A methionine touched by two binder helices at once marks this site on ClpX, the ATP-binding subunit of the Clp protease from Pseudomonadota. The binder is a 70-residue minibinder.

Target sequence: MDLEFRDEALDAIAKKAMARKTGARGLRSIVEAALLDTMYDLPSMEDVEKVVIDESVIDGQSKPLLIYGKPEAQQASGE

Starting binder: NALVRFFNRLLNSVDYAEEHDPDKALRDFKRAAKKQKGIDPKIASAFVDFFTKLVPIIKTMKAAEAEHHQ

The two are predicted to dock like this:
């Protein structure tokens, strides 16, 4: 399984940290709040080849983009 | 959950970079990622790439804080 953090996600994290006016000290909390649920979920994701974290994930607008790599096996029965 | 534990190690490294030395924090995290067991090496590499991109952001914020406190 591949995991990608898009540059736009990094920009969104920086923006949130600056908006909190705690300087760099708030960055750990922002990363944790944005990504922890995804980290709990990743081990249970089946047939996912790649997970992409973009700006919308950081902002809480979307879940990560999931790219599935495994075709449906039931069609392999010789038809 | 090995991935959550490794993510928490990343978070602690970011916390260290915020308070102390971003370059040292990244170097130490890279070493930890190479030794990490129980997770996909591709995921460990992605966390290294993520932190690598965070370091310049952290440095910029720390420099801005220093100017503010002058």
């Amino acid at each position: 399984m591949d995991l990608e953090f898009r540059d736009e996600a990094l920009d969104a994290i920086a923006k949130k940290a600056m908006a909190r006016k705690t300087g760099a000290r708030g960055l750990r909390s922002i990363v944790e709040a944005a990504l922890l649920d995804t980290m709990y979920d990743l081990p249970s994701m089946e047939d996912v080849e790649k997970v992409v974290i973009d700006e919308s994930v950081i902002d809480g607008q979307s879940k990560p983009l999931l790219i599935y790599g495994k075709p449906e096996a039931q069609q392999a029965s010789g038809e | 959950n090995a991935l959550v534990r490794f993510f928490n190690r990343l978070l602690n490294s970011v916390d260290y970079a915020e308070e102390h030395d971003p370059d040292k924090a990244l170097r130490d995290f890279k070493r930890a990622a190479k030794k990490q067991k129980g997770i996909d090496p591709k995921i460990a590499s992605a966390f290294v790439d993520f932190f690598t991109k965070l370091v310049p952001i952290i440095k910029t914020m720390k420099a801005a804080e220093a100017e503010h406190h002058q």

All structures and binding effects here are predicted by computer, not measured at the bench. Each round makes replacements in the template, the best design so far.

The binder's L11 rests on target R28, V31 and E32, its K42 pairs with target D2, and its M61 lies against target A17 and M18. True or false: L11F/K42Y/M61E changes binding very little? False; predicted binding deteriorates sharply. No reliable bound arrangement emerges, so contacts cannot tell us which replacement is responsible.

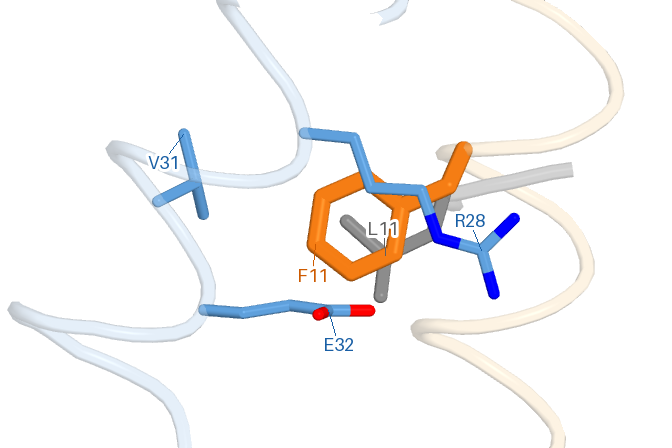
L11F beside target R28, V31 and E32, with the old side chain gray, the new one orange and the target's residues blue. The close-ups each come from a single predicted structure, whose polar contacts are dashed; only those that persist from model to model count as bonds in the text.

Binder F7 spans target V31, E32, L35, L36 and M39, while binder N1 grazes the surface and E65 hydrogen-bonds to the target's A24 backbone. If the template acquires N1I/F7M/E65Q, which way would binding move? Downward, the prediction says. M7 keeps only target L35 and M39, and Q65 loses the hydrogen bond. Either loss could matter.

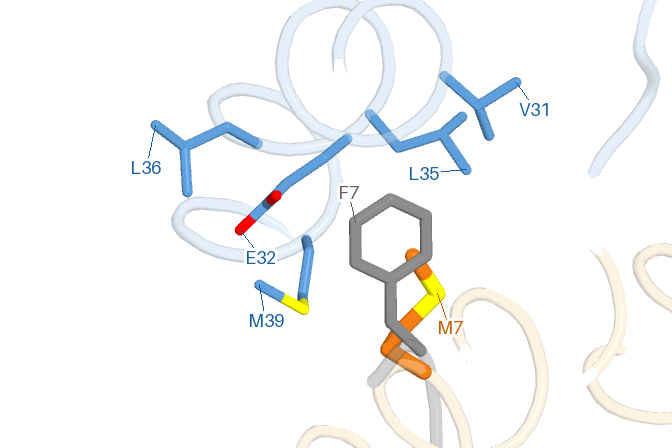
F7M with target V31, E32, L35, L36 and M39.

Return to binder L11, between target R28, V31 and E32. Is it correct to say that L11E outperforms the template? No, it is predicted to underperform badly. The glutamate loses target V31 and sits near target E32, probably trading hydrophobic contact for repulsion between like charges.

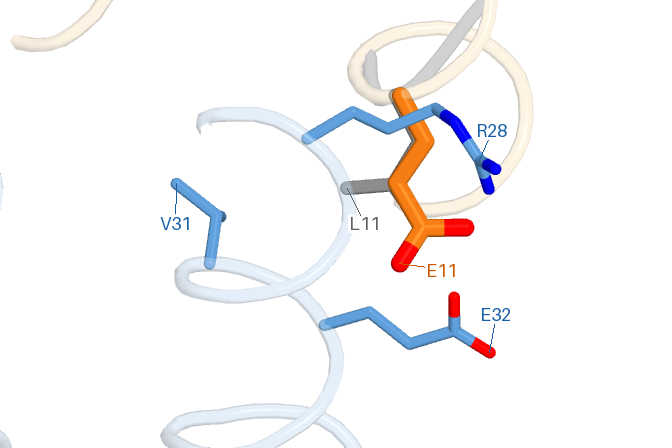
L11E with target R28, V31 and E32.

Binder E18 touches target A24 and R25 and hydrogen-bonds to the backbone of L27 and R28. Does E18A weaken binding? No, it strengthens predicted binding and joins the template. Alanine touches only target A24, but binder E19 gains a salt bridge to target R25. A small residue may fit better here, sparing the cost of stripping water from a charge.

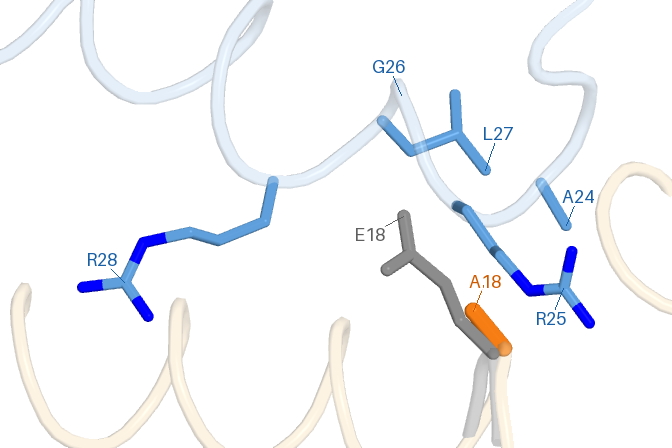
E18A with target residues A24 through R28.

Binder F47 meets target L3, F5 and M39, while binder N1 brushes target Y40. True or false: N1S/F47L binds less tightly than the template? False; it is predicted to bind far more tightly, and both replacements are kept. L47 retains target F5 and M39, binder I43 shifts from target L3 to L42, and binder F50 reaches target L35. Leucine may let its neighbours settle, although S1, which makes no lasting contact, could also contribute.

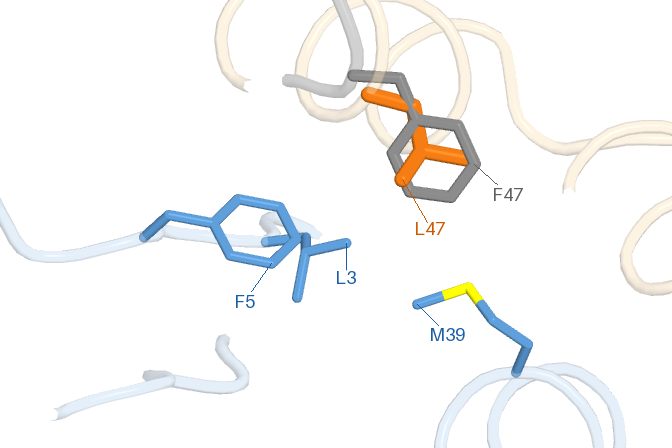
F47L with target L3, F5 and M39.

Binder V14 touches target L27, L47 covers target F5 and M39, and I57 meets target L10 and A14. Is V14I/L47R/I57L better, worse or the same for binding? Much worse, as modelled. I14 extends its reach, but R47 loses target F5 and L57 loses target A14. A charge among hydrophobic residues is a plausible culprit, though it is not tested alone.

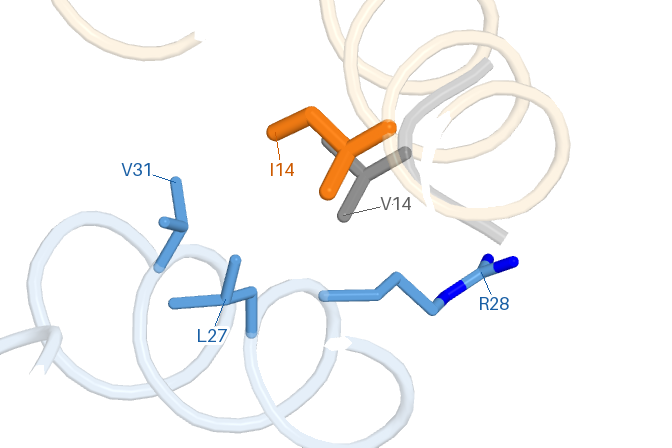
V14I with target L27, R28 and V31.

Binder L11 lies on target R28, V31 and E32, A18 touches target A24, and D40 hydrogen-bonds to the target's M1 backbone. True or false: L11K/A18F/D40R hardly changes binding? False; computed binding falls steeply. K11 forms a salt bridge with target E32 but leaves R28 and V31, F18 spreads onto target G23 and L27, and R40 loses the hydrogen bond. The new contacts apparently cannot repay the losses.

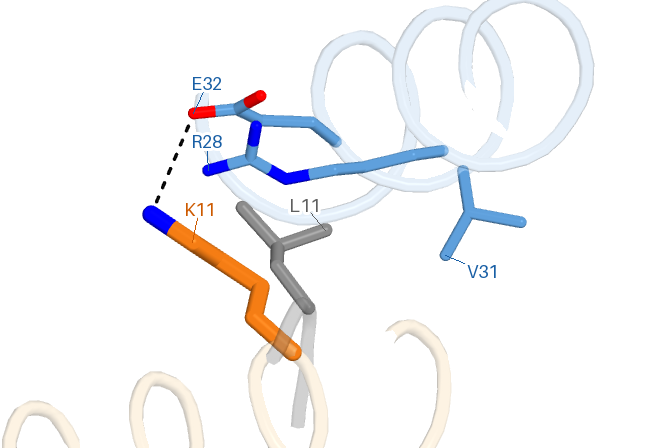
L11K with target R28, V31 and E32.

Binder A46 touches target L3, K53 pairs with target D7, and M61 now meets target A14, A17, A24 and L27. Suppose the template takes on A46G/K53R/M61F: where would binding go? Probably nowhere; the prediction stays flat. R53 adds a hydrogen bond to the target's F5 backbone and F61 covers more surface, while G46 nearly loses contact. Gains and losses may cancel, and the template stays.

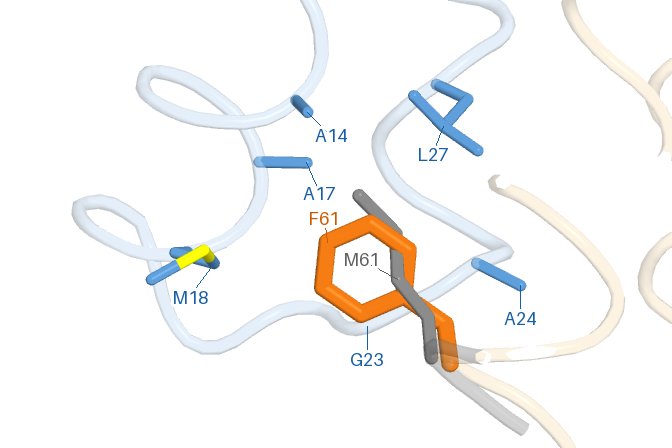
M61F with target A14, A17, M18, G23, A24 and L27.

Binder H20 has no regular partner, whereas A46 and K53 engage target L3 and D7. Would it be correct to say that H20G/A46S/K53R beats the template? No, predicted performance is on par. S46 and R53 hydrogen-bond to the target backbone at L3 and F5, perhaps merely replacing bonds to water.

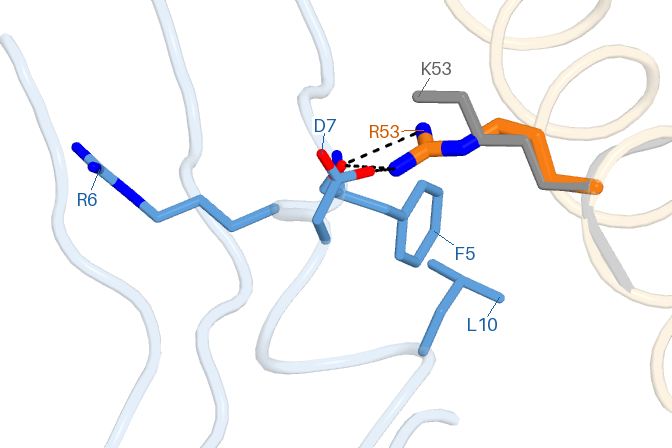
K53R with target F5, R6, D7 and L10.

Binder V14 leans on target L27. Does V14I alone weaken binding? No, modelled binding looks unaffected. Isoleucine adds target V31, but binder F50 and I57 lose target L35 and A14 respectively, possibly offsetting the gain. The earlier drop with V14I/L47R/I57L therefore probably involves the other replacements.

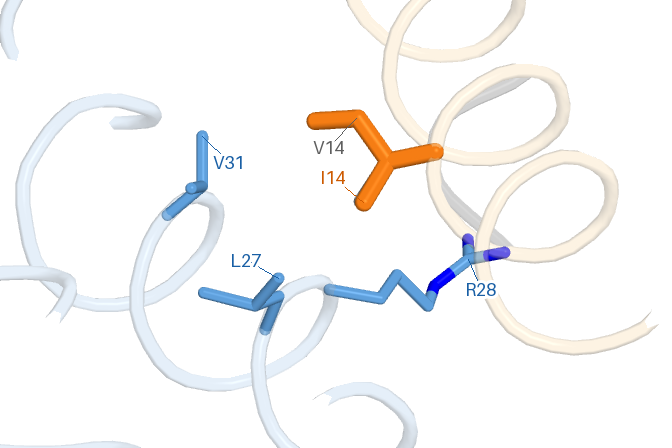
V14I with target L27, R28 and V31.

Binder F50 nestles among target F5, L10, I13, V31 and L35. True or false: F50S binds less tightly than the template? True, and by a wide predicted margin. Serine keeps only target F5, and binder I57 loses its hold on target L10 and A14. So small and polar a residue likely leaves this hydrophobic pocket unfilled.

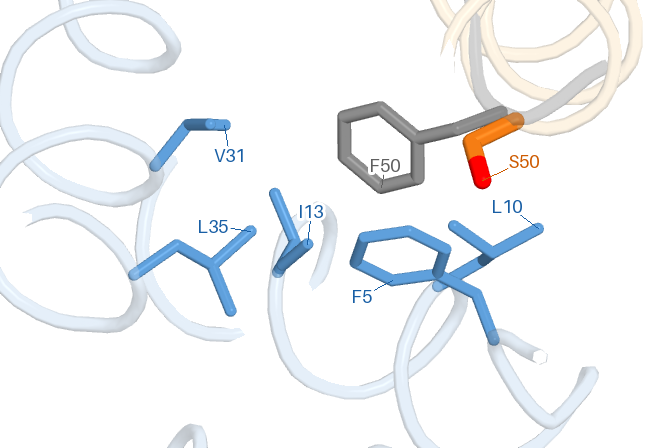
F50S with target F5, L10, I13, V31 and L35.

Binder A18 sits against target A24. Can you tell whether A18Y is better, worse or the same? Worse, by prediction. Tyrosine adds target G23, but binder E19 stops resting on target R25 and binder M61 loses target A14 and A24. Bulk here seems to disturb the neighbours, consistent with alanine's advantage over glutamate.

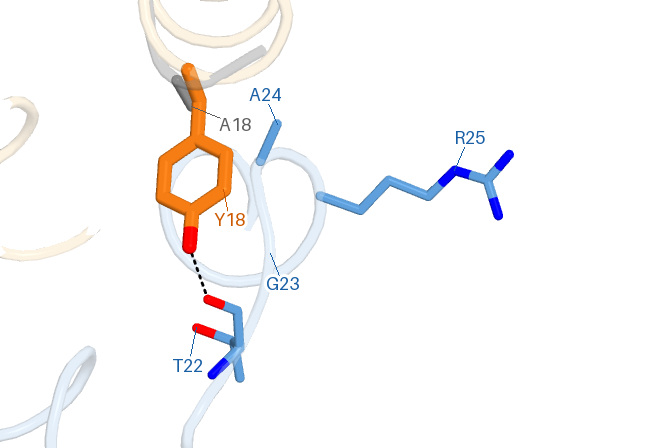
A18Y with target T22, G23, A24 and R25.

The binder's L3 touches target M39, L42 and P43, and its F50 fills the pocket beside target I13. True or false: L3W/F50N makes little difference? False; predicted binding deteriorates greatly. W3 loses target P43, while N50 hydrogen-bonds to the target backbone at L3 and F5 but abandons most of the pocket. That echoes F50S, though the tryptophan may share the blame.

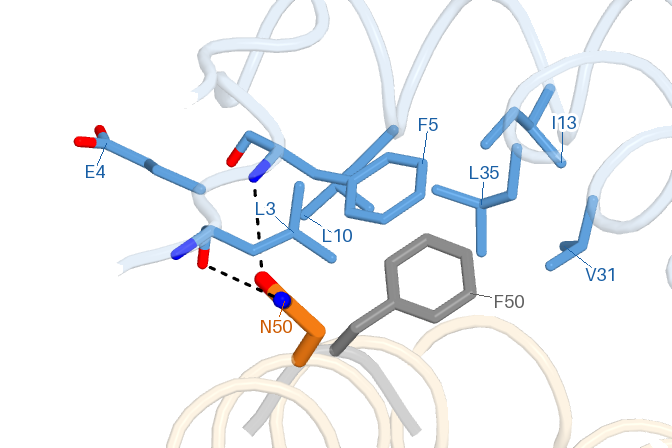
F50N with target L3, F5, L10, I13, V31 and L35.

Binder F7 stretches along the target helix from V31 to M39. If the template acquires F7L, which direction would binding take? Far downward, in the model. Leucine holds target L35, L36 and M39 but misses V31 and E32, and binder L47 loses target M39. Hydrophobicity alone seems insufficient, since both leucine and methionine fall short of the ring's reach.

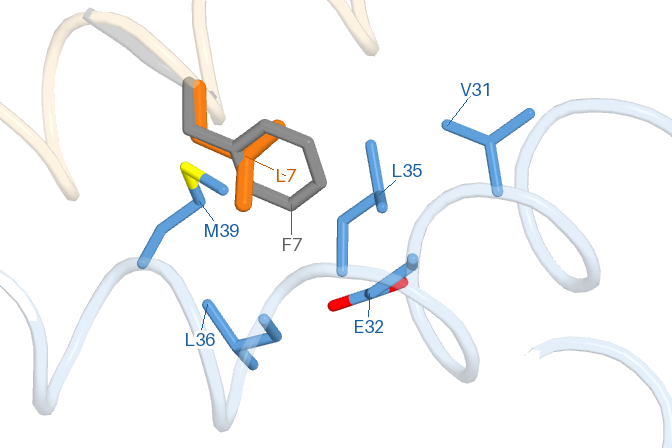
F7L with target V31, E32, L35, L36 and M39.

Consider binder F50 again, with target I13 and V31 among its partners. Is it correct that F50Y outperforms the template? No, it is expected to underperform severely. Tyrosine retains target F5, L10 and L35 but loses I13 and V31. Its hydroxyl probably suits this oily pocket poorly, in both size and polarity.

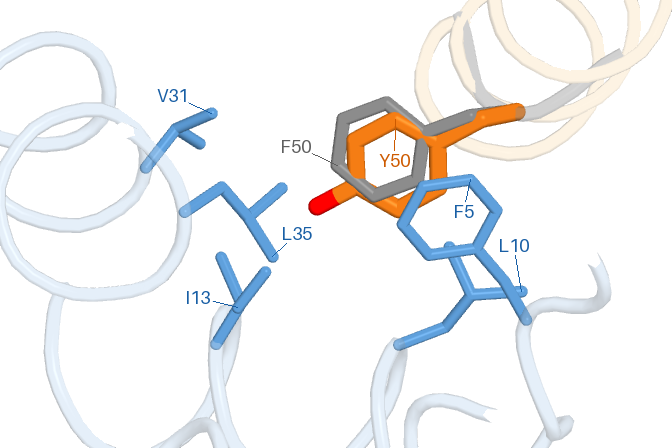
F50Y with target F5, L10, I13, V31 and L35.

Binder A46 contacts target L3, and binder M61 lies over target A14, A17, A24 and L27. Does A46S/M61I weaken binding? No, computed binding looks unchanged. S46 again bonds to the target backbone, while I61 exchanges target A14 and A17 for M18 and G23. This patch appears to accept different hydrophobic shapes.

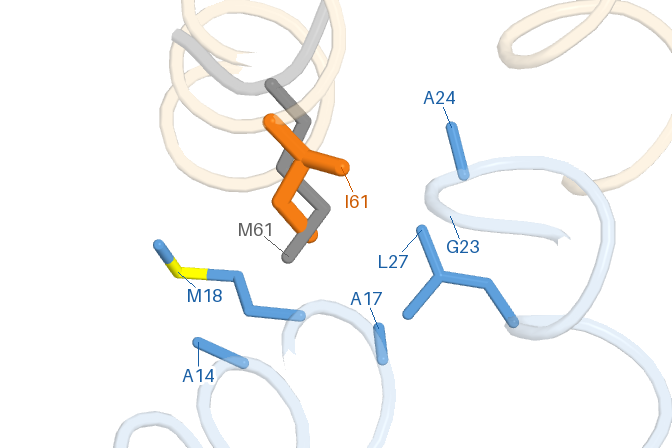
M61I with target A14, A17, M18, G23, A24 and L27.

Binder V14 touches target L27, E19 pairs with target R25, and A64 has no consistent contact. True or false: V14I/E19Y/A64I binds less tightly than the template? False; it is predicted to bind more tightly and becomes the template. I14 adds target V31, Y19 lies against target R25 without the salt bridge, and I64 skims target M18. Aromatic rings often pair well with arginine, but binder D15 also loses its salt bridge to target R28, and the contacts do not clearly explain the gain.

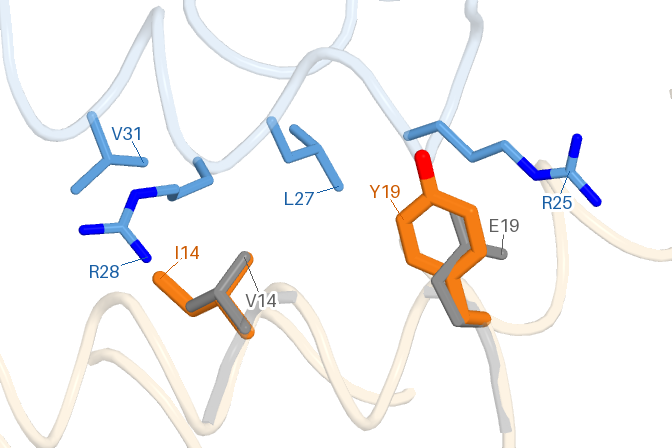
V14I and E19Y with target R25, L27, R28 and V31.

Now binder Y19 rests on target R25, K53 pairs with target D7, and M61 covers the patch around target A17. Is Y19E/K53R/M61I better, worse or the same? About the same, as predicted, so it is not kept. Salt bridges to target R25 and R28 return and R53 adds its backbone bond, while I61 loses target A14, A17 and L27. This cautions against crediting tyrosine alone for the previous round.

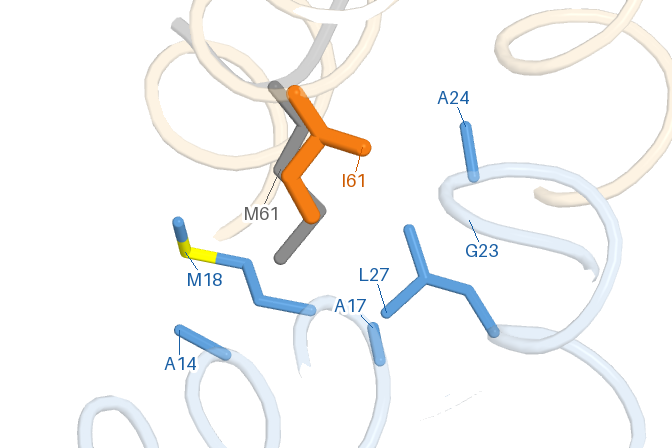
M61I with target A14, A17, M18, G23, A24 and L27.

Binder M61 touches target A14, A17, M18, A24 and L27. True or false: M61L changes binding very little? True, according to the prediction. Leucine gives up target A14 and A17 but keeps the rest, which seems to be enough.

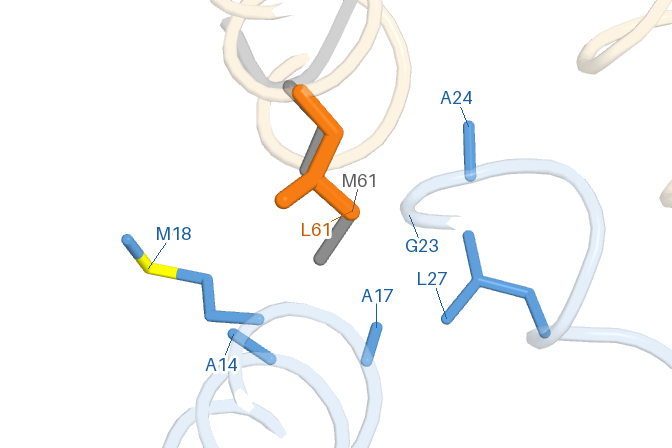
M61L with target A14, A17, M18, G23, A24 and L27.

The best design overall carries N1S/V14I/E18A/E19Y/F47L/A64I. Its interface is modelled with confidence, and it is predicted to bind far better than the start.

Final binder: SALVRFFNRLLNSIDYAAYHDPDKALRDFKRAAKKQKGIDPKIASALVDFFTKLVPIIKTMKAIEAEHHQ

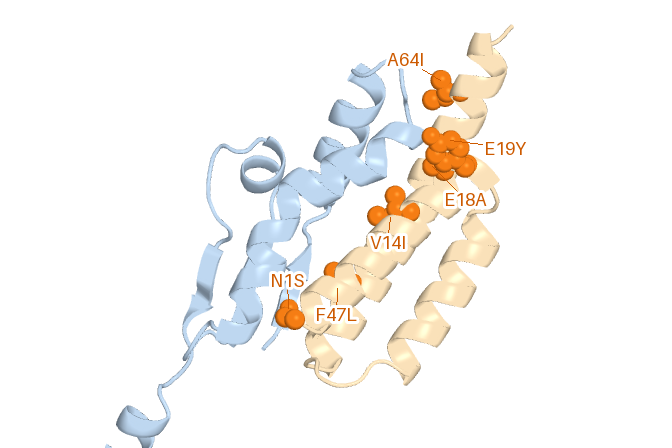
The whole final complex, with the target pale blue, the binder pale orange and side chains that differ from the start as orange spheres.

What, then, does this target want? The predictions favor a closely fitted hydrophobic core: phenylalanine at binder position 7 along the target helix bearing M39, phenylalanine at 50 in the pocket by target I13, and leucine at 11 over target V31. They also favor alanine at binder position 18 and probably leucine at 47, although that leucine arrives alongside another replacement.

Elsewhere on the binder there is latitude. Position 14 takes valine or isoleucine, 53 takes lysine or arginine opposite target D7, and 61 accepts several hydrophobic side chains. Tyrosine at 19 and isoleucine at 64 have support only as part of a combination. The predictions argue against charge at 11 and probably 47, nonaromatic substitutes at 7, bulk at 18, and polar groups at 50, even a single hydroxyl. In these rounds, extra hydrogen bonds and salt bridges do not make up for lost packing in the core.